# Nanobody mutations against type A flavoprotein FprA

Target, type A flavoprotein FprA: MPKVVVVYLSTSGNTKAMADAIVDGANSRNADAKAVNFHEAKIEDIIAADAIAIGSSTFHYKMLPPMEKFIENLKKANVAGKVGAAFGSYGWSGEAPVMIAEKMRELGMNVIDPVLRIQYQPTEKDLDECKRLGKDIVSKVKKIAEKPTRAGSGSKLEDASVREVKMGEGGH

Starting nanobody: EVQLVESGGGLVQAGGSLGLSCSASGLTFSSYYTGWYRQAPGKQREFVARISTRGSTDYADTVKGRFTISRDNAKNTVYLQMNSLKPEDTAVYYCSSFSLVDGEYWGQGTLVTVSS

Computed backbone of the complex, before any changes:
């Protein structure tokens, strides 16, 4: 049973709602998934996890400093080779999840593309996409576990592209 | 302003026992991965023992069966009981706590000298 930890930093509850939907999606595929506020995340749970999803709000075109520190401290959890995913909500700009994904790759994680971000409060459609991300996380964990290590069949075919859920003025 | 303060160091004869304490202000040990490390003169700091947030313990091979780490949540204190002490256990012993949010905190150390 894949162990999935979904860590979030949520300023308004929107990123938490995304995290909960990711957990629901992962658990629908027979995972042991849980969401945890980053303040409450325990390193032994990260060490034991097969996959880590990290979600954060964006502040001033960058990752919030507490989340940046959290990710630097992940070096101590030996996360290389684990499945990674990044997500978040934003109001002004949405760079934090992209920066998170880049840092997770630097740590040697197998990061799922694209990075999932949404503007403002998640709609039902947005939450359905979060559930799909949860399912995709579990599928990637299972695929890696099923294959000979040399085959590298968990190939990374896509960059950390951003899929933006529109809330803009001109595109209503 | 987290502070870790070690106590209980001193001089002890080989084969003897000594108990170290680490008290904290500004953090609650039950939320941290806490351990003991030691550094002998001219040597690198090395791991001794640690206790997880859930109370799981881990030890260096060189101290297994002789040393015991424990935590008292009510007193917010982590202990290292050292038995069957050897001259090679002579070192400055440091308490260190870690969380993913805050990173590492270190105490100032307490000297343990084991004479033959």
């Amino acid at each position: 049973m894949p162990k999935v930890v979904v860590v979030y930093l949520s300023t308004s509850g929107n990123t938490k709602a995304m995290a909960d939907a990711i957990v629901d999606g992962a658990n629908s595929r027979n995972a042991d998934a849980k969401a945890v506020n980053f303040h409450e995340a325990k390193i032994e749970d990260i060490i034991a996890a097969d996959a880590i999803a990290i979600g954060s709000s964006t502040f001033h075109y960058k990752m919030l400093p507490p989340m940046e520190k959290f990710i630097e401290n992940l070096k101590k959890a030996n996360v290389a080779g684990k499945v990674g995913a990044a997500f978040g909500s934003y109001g002004w700009s949405g760079e934090a999840p992209v920066m998170i994904a880049e840092k997770m790759r630097e740590l040697g994680m197998n990061v799922i593309d694209p990075v999932l971000r949404i503007q403002y409060q998640p709609t039902e459609k947005d939450l359905d996409e979060c559930k799909r991300l949860g399912k995709d996380i579990v599928s990637k964990v299972k695929k890696i576990a099923e294959k000979p290590t040399r085959a590298g069949s968990g190939s990374k075919l896509e960059d950390a592209s951003v899929r933006e859920v529109k809330m803009g003025e001109g595109g209503h | 302003e987290v502070q870790l303060v070690e106590s209980g160091g001193g001089l002890v004869q080989a084969g003897g026992s000594l108990g170290l304490s680490c008290s904290a202000s500004g953090l609650t040990f039950s939320s941290y991965y806490t351990g003991w490390y030691r550094q002998a003169p001219g040597k690198q700091r090395e791991f001794v023992a640690r206790i997880s947030t859930r109370g799981s313990t881990d030890y260096a091979d060189t101290v297994k069966g002789r040393f015991t780490i424990s935590r008292d949540n009510a007193k917010n204190t982590v202990y290292l009981q050292m038995n069957s002490l050897k001259p090679e256990d002579t070192a400055v012993y440091y308490c260190s706590s870690f969380s993913l949010v805050d990173g590492e905190y270190w105490g100032q150390g307490t000297l343990v000298t084991v004479s033959s």

Numbering is sequential along each chain, with no antibody scheme. The starting nanobody sat on a largely helical patch of the target, where nonpolar F38, I43, F70 and L74 lay among charged residues such as E44, D45, K69 and K76. CDR3 covered the nonpolar part, while CDR2 met the acidic edge.

All structures and effects came from computational prediction, and none was measured. Each mutant was built on and compared with the template, the best design up to that point.

## S52R, R54N, F98T, L100N

Of the template and this mutant, the better predicted binder was the template. The mutant could not be placed reliably. In the template, CDR3's F98 lay against target I43, N73 and K76, L100 nestled among target A41, I43, F70, N73 and L74, and CDR2's R54 formed salt bridges with target E44 and D45. Polar replacements probably suited the nonpolar patch poorly, although the charge lost at 54 or the bulk added at 52 may also have mattered.

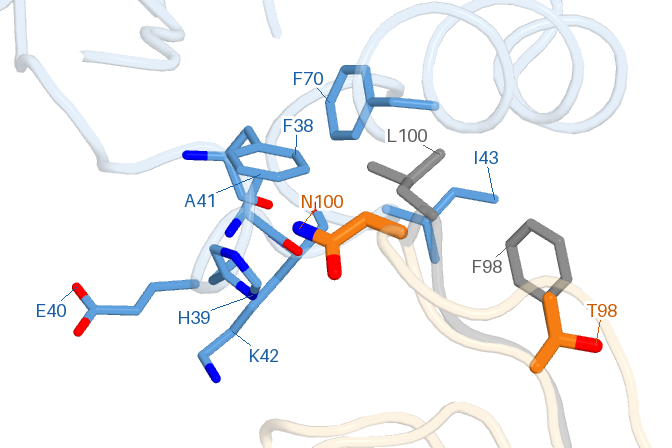
L100N and F98T laid onto the template's pose near target F38, A41, I43 and F70, with old side chains gray, new ones orange and target residues blue. Only one of the repeated predictions is pictured each time, with dashes for its possible hydrogen bonds; only those that persist from model to model count as bonds in the text.

## Y33D, R54D, D102S

This mutant, compared with the template, was predicted to reduce affinity for FprA, and its position remained uncertain. CDR1's Y33 had rested on target I43, and the backbone of CDR3's D102 had hydrogen-bonded to target K69. Aspartates at 33 and 54 would bring negative charge to a hydrophobic side chain and an acidic edge, both plausible penalties.

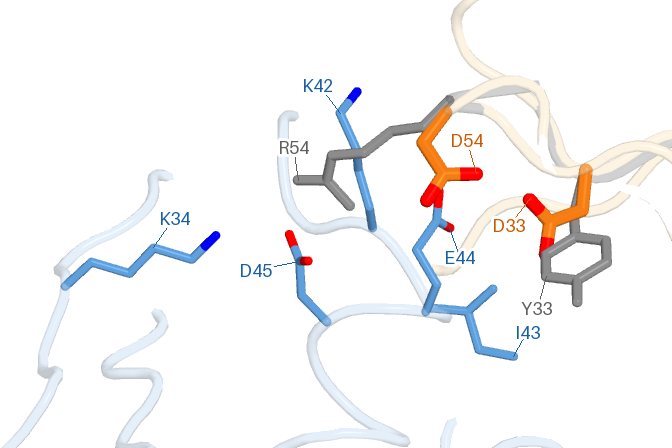
R54D and Y33D laid onto the template's pose near target I43, E44 and D45.

## S52G, L100D, E104L

The predicted consequence of these mutations was weakened binding. No dependable pose emerged. Binder S52 had only grazed target E44, but L100D risked burying a charge among nonpolar residues, and E104L removed CDR3's salt bridge partner for target K76.

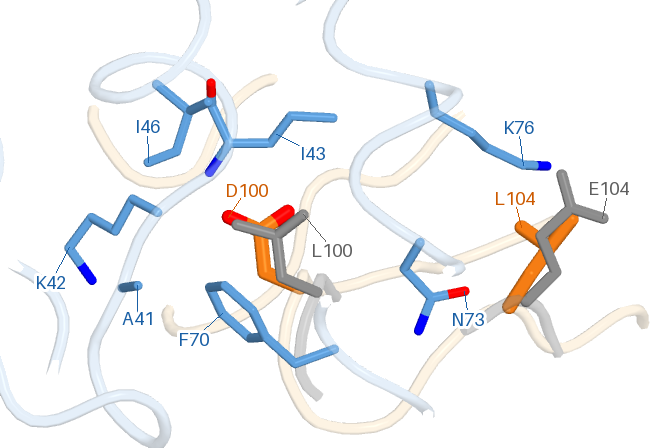
L100D and E104L laid onto the template's pose near target I43, F70, N73 and K76.

## F98V, V101Y

This pair was expected to weaken the complex, which could not be modelled with confidence. Valine at 98 may have been too short to span target I43, N73 and K76. Tyrosine may have been too large for the spot beside target F38 and H39 that CDR3's V101 had occupied.

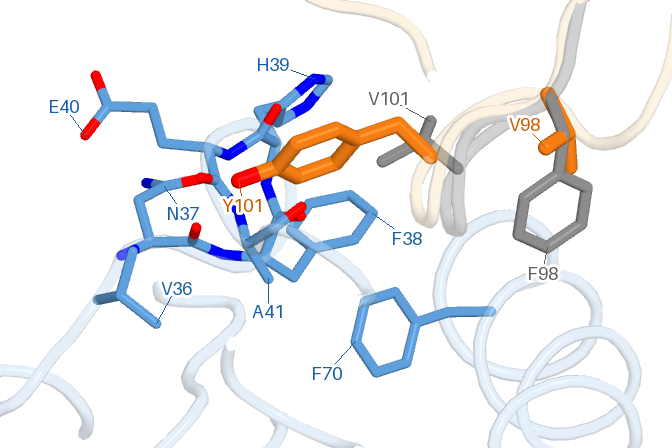
V101Y and F98V laid onto the template's pose near target F38, H39 and F70.

## T53H, V101Y, D102S

Between this mutant and the template, the prediction favored the template as the better binder. Again the pose was unresolved. T53H removed a small CDR2 side chain that had hydrogen-bonded to target E44. V101Y had now appeared in two losing mutants, which fitted crowding near target F38 without proving it.

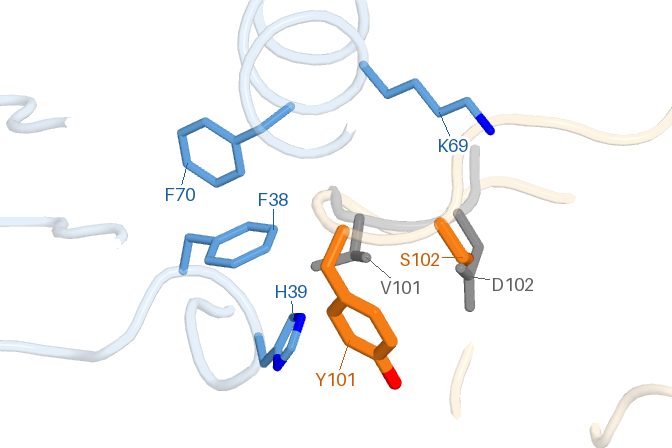
V101Y and D102S near target F38, H39, K69 and F70.

## Y33I, D58Y, Y105S

Relative to the template, these mutations were predicted to enhance affinity greatly, and the mutant became the new template. The pose shifted. Binder I33 kept the contact with target I43, while CDR2's Y58 reached target V162 and R163, where aspartate had made no lasting contact. Position 105 stayed clear of the target. Binder Y37, S96 and F98 gained target M167, though R54 lost its bonds to target E44.

The gain probably came from engaging the target's C-terminal segment, but no single mutation could be credited.

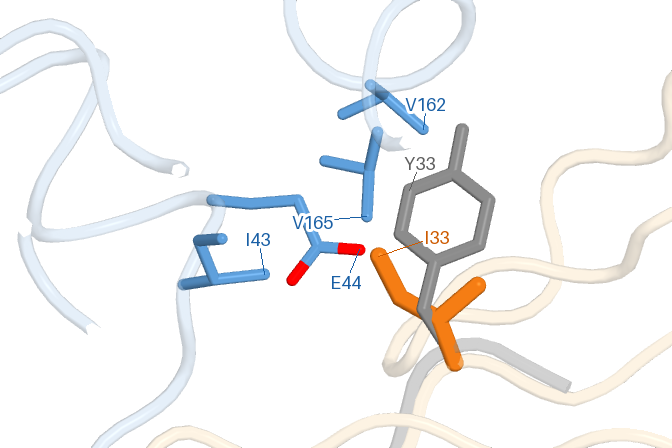
Y33I near target I43, E44, V162 and V165, with the old binder laid onto the new pose.

## S31G, T53S, Y58E

The modelled consequence here was greatly weakened binding. CDR1's S31 had touched target E40, whereas glycine only brushed target K42. Binder S53 kept its hydrogen bonds to target E44 but packed less closely. E58 lost target V162 and R163, and binder S96, F98 and W106 came away from target M167. Like the original aspartate, glutamate at 58 made no lasting contact, suggesting that a ring served better there than a charge complementary to the arginine.

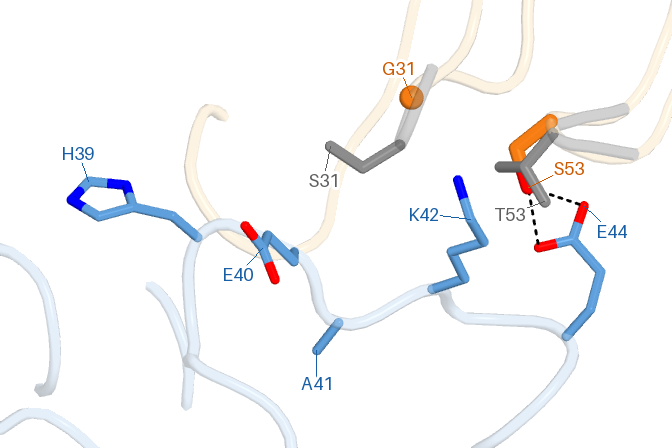
T53S and S31G near target E40, K42 and E44.

## S99G, G103N

These CDR3 mutations were expected to weaken the complex substantially, and no trustworthy pose was found. Binder S99 and G103 had only skimmed target N73, and G103 also K69, so contacts did not explain the loss. Adding one glycine and removing another may have altered the loop's shape.

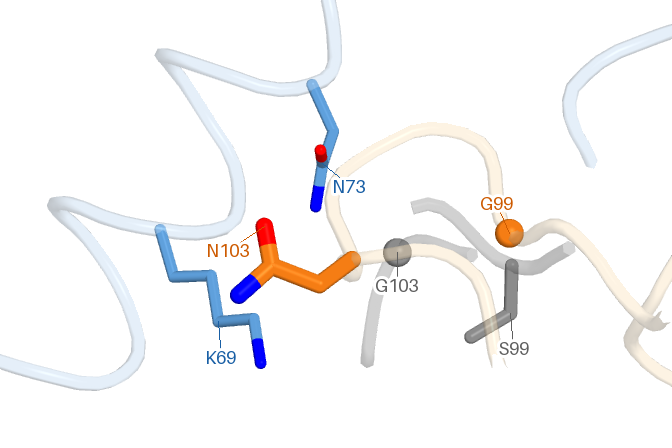
G103N and S99G laid onto the template's pose near target K69 and N73.

## S52G, R54Y, V101S, D102Y

Of the two designs, the better predicted binder was this mutant, which was carried forward. Binder R54 had paired with target D45 but also sat near the like charges of target K34 and K42. Y54 lay along target K42, E44 and D45 and hydrogen-bonded to D45, plausibly keeping a polar link without the repulsion.

Binder G52, S101 and Y102 retained their predecessors' contacts. Binder I33 gained target V165, while S96 lost target M167. Position 54 showed the clearest change, but it was not tested alone.

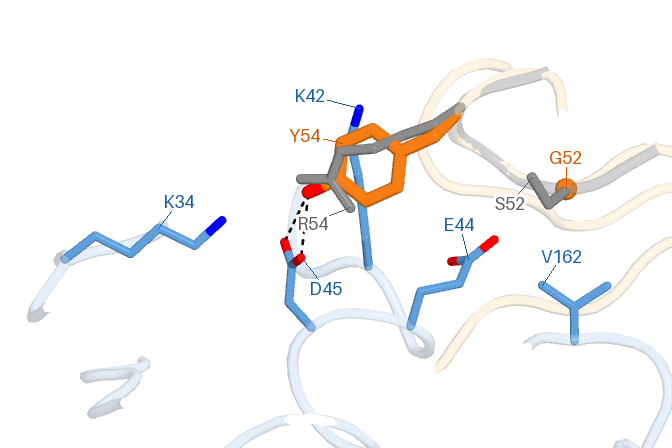
R54Y and S52G near target K34, K42, E44, D45 and V162.

## S30V, S99P, Y102R

Compared with the template, this mutant was predicted to reduce affinity sharply. It adopted a different pose in which none of the new residues held onto the target, and the backbone hydrogen bond from binder 102 to target K69 was gone. Proline may have distorted CDR3, or arginine may have been repelled by that lysine.

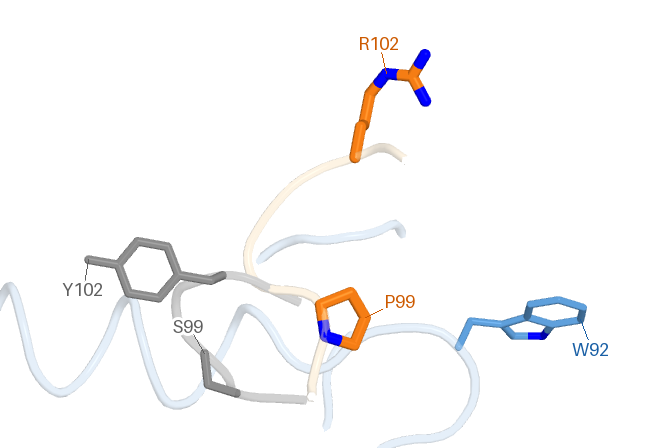
Y102R and S99P with target W92, the old binder laid onto the new pose.

## S31N, Y58F, F98H

The computed consequence was much weaker binding, with no reliable placement. In the template, binder S31 had touched target E40, the Y58 side chain had met target V162 and R163 with a hydrogen bond to S161, and F98 had spanned target I43, N73, K76 and M167. Losing the hydroxyl at 58 or putting a more polar ring at 98 could each have contributed.

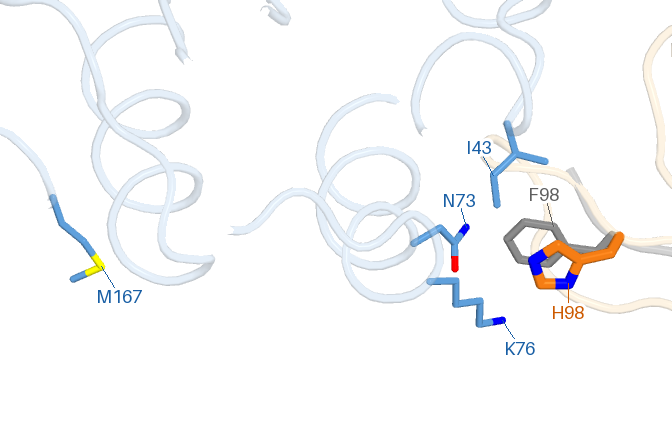
F98H near target I43, N73, K76 and M167.

## S97R, S101A

This CDR3 pair was expected to strengthen the complex and entered the template. Binder R97, like serine, scarcely met target M167, and A101 stayed against target F38 and H39. Binder S31 gained a hydrogen bond to the target H39 backbone, while Y102 gained contact with H39 and lost its bond to target K69. A methyl group may have suited the aromatic neighbors better than a hydroxyl, though the two mutations were not separated.

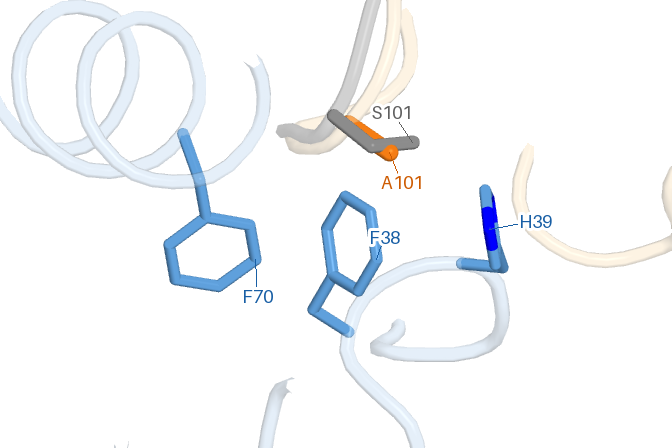
S101A near target F38, H39 and F70.

## F98D, L100N, A101I

Of the template and this mutant, the template was by far the better predicted binder. The mutant had no well-defined pose. Binder F98 and L100 had together covered target I43, I46, F70, L74 and M167, a surface that aspartate and asparagine would be expected to match poorly. Isoleucine also added bulk beside target F38.

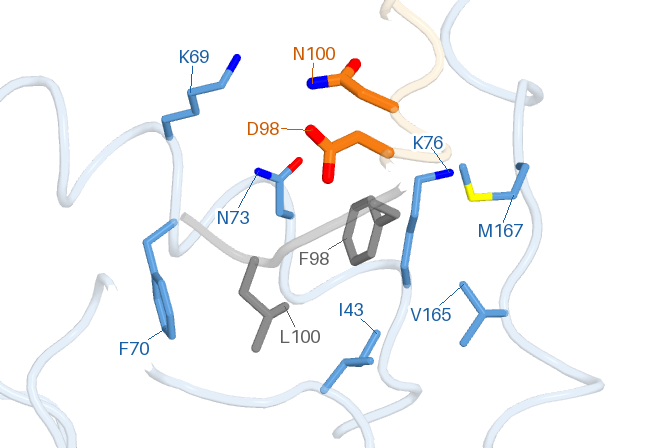
L100N and F98D laid onto the template's pose near target I43, F70, N73 and M167.

## Y54A, Y58F

Set against the template, these mutations were predicted to reduce affinity. Binder A54 only grazed target E44, giving up the tyrosine's contacts with target K42 and D45. F58 kept target R163 but lost V162, and binder S30 lost its backbone hydrogen bond to target K42. The larger loss of contact was at 54, although either mutation could have been responsible.

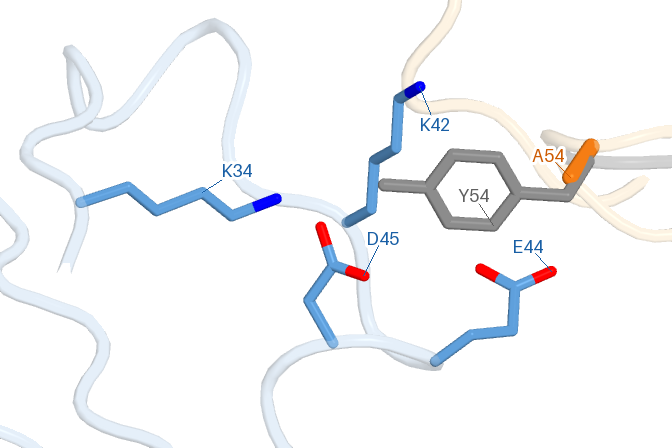
Y54A near target K34, K42, E44 and D45.

## Y54E, S96F, F98W

The predicted consequence was a large drop in binding strength. Binder E54 still touched target E44, but faced a like charge at target D45 where tyrosine had made a hydrogen bond. W98 preserved the phenylalanine's contacts, and F96 just reached target G168. Binder L100 traded target I46 for A41, E104 lost target M167, and S30 lost its bond to target K42. Repulsion at 54 and crowding by the larger CDR3 rings were both plausible causes.

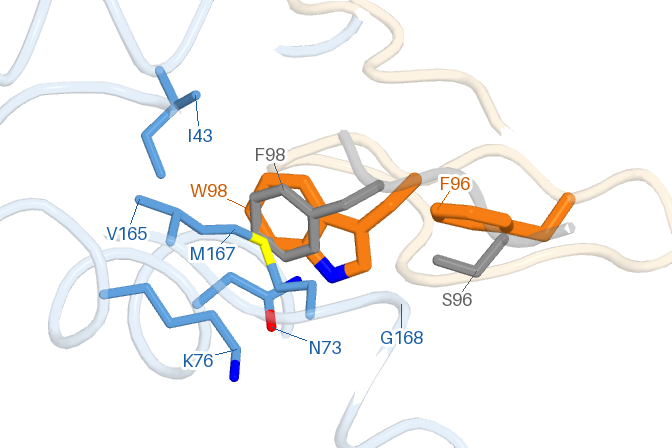
F98W and S96F near target I43, N73, K76, M167 and G168.

## T53I, Y54G, L100A, A101K

These mutations were expected to weaken the complex severely, and the binder's location was left in doubt. They removed the CDR2 hydroxyls at the target's E44 and D45 edge, shortened the leucine that had filled the nonpolar patch, and placed a long, charged side chain beside target F38. Any of these could have been costly.

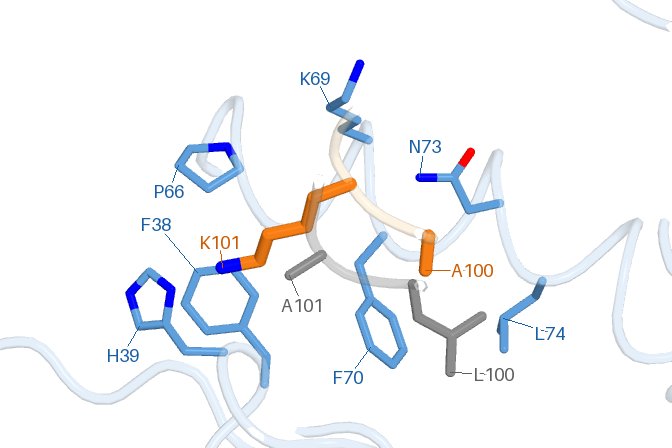
L100A and A101K laid onto the template's pose near target F38, H39, F70 and L74.

## T53S, S96T, R97S

Of this mutant and the template, the better predicted binder was the mutant, and it was kept. Binder T96 settled against target M167, which serine had only brushed, perhaps through its extra methyl group. S53 preserved the hydrogen bonds to target E44, so T53S, earlier part of a losing mutant, was tolerated here. Position 97 returned to serine with little change in contact, suggesting that arginine was dispensable.

Binder T28 and Y37 gained hydrogen bonds to the backbones of target H39 and M167, respectively. Binder I33 gained target E44, while S30 lost its bond to target K42.

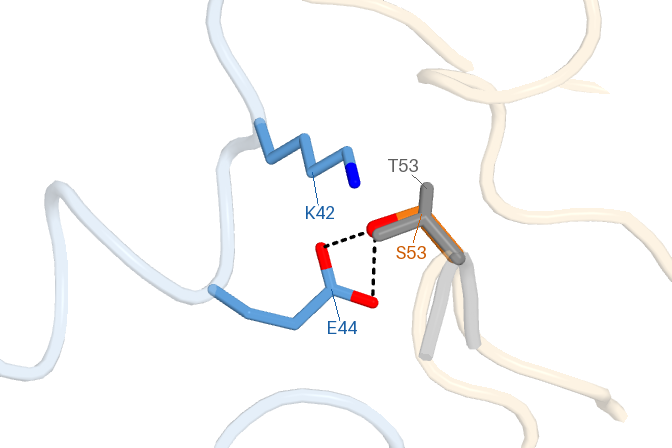
T53S near target K42 and E44.

## Final design

The best design overall: EVQLVESGGGLVQAGGSLGLSCSASGLTFSSYITGWYRQAPGKQREFVARIGSYGSTYYADTVKGRFTISRDNAKNTVYLQMNSLKPEDTAVYYCTSFSLAYGESWGQGTLVTVSS

It carried Y33I, S52G, T53S, R54Y, D58Y, S96T, V101A, D102Y and Y105S. Its interface was modelled with confidence, and it was predicted to bind far better than the starting nanobody.

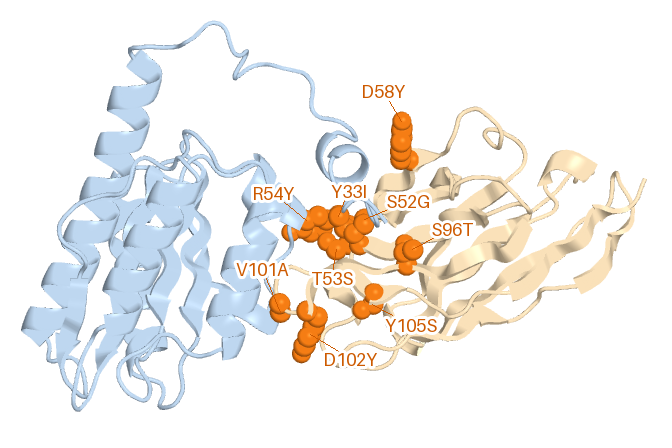
The final complex, with the target pale blue, the binder pale orange and side chains that differ from the start as orange spheres.

## What the predictions favored on FprA

The predictions favored a hydrophobic CDR3 center, with binder F98 across target I43, V165 and M167 and L100 among target I43, I46, F70 and L74. Every mutant that changed either residue lost, though always alongside other mutations. Beside target F38, binder 101 did best when small, and mutants with tyrosine, isoleucine or lysine there fared worse.

At the target's charged K42, E44 and D45 edge, the favored binder residues were neutral hydrogen bonders: serine or threonine at 53 and tyrosine at 54. The better designs also held the target's C-terminal segment, with binder I33 at target V165, Y58 at R163, and Y37, T96 and W106 around M167.

The predictions argued against acidic residues at binder 33, 54 and 58, polar ones at 98 and 100, and glycine or proline changes at 99 and 103 that might reshape CDR3.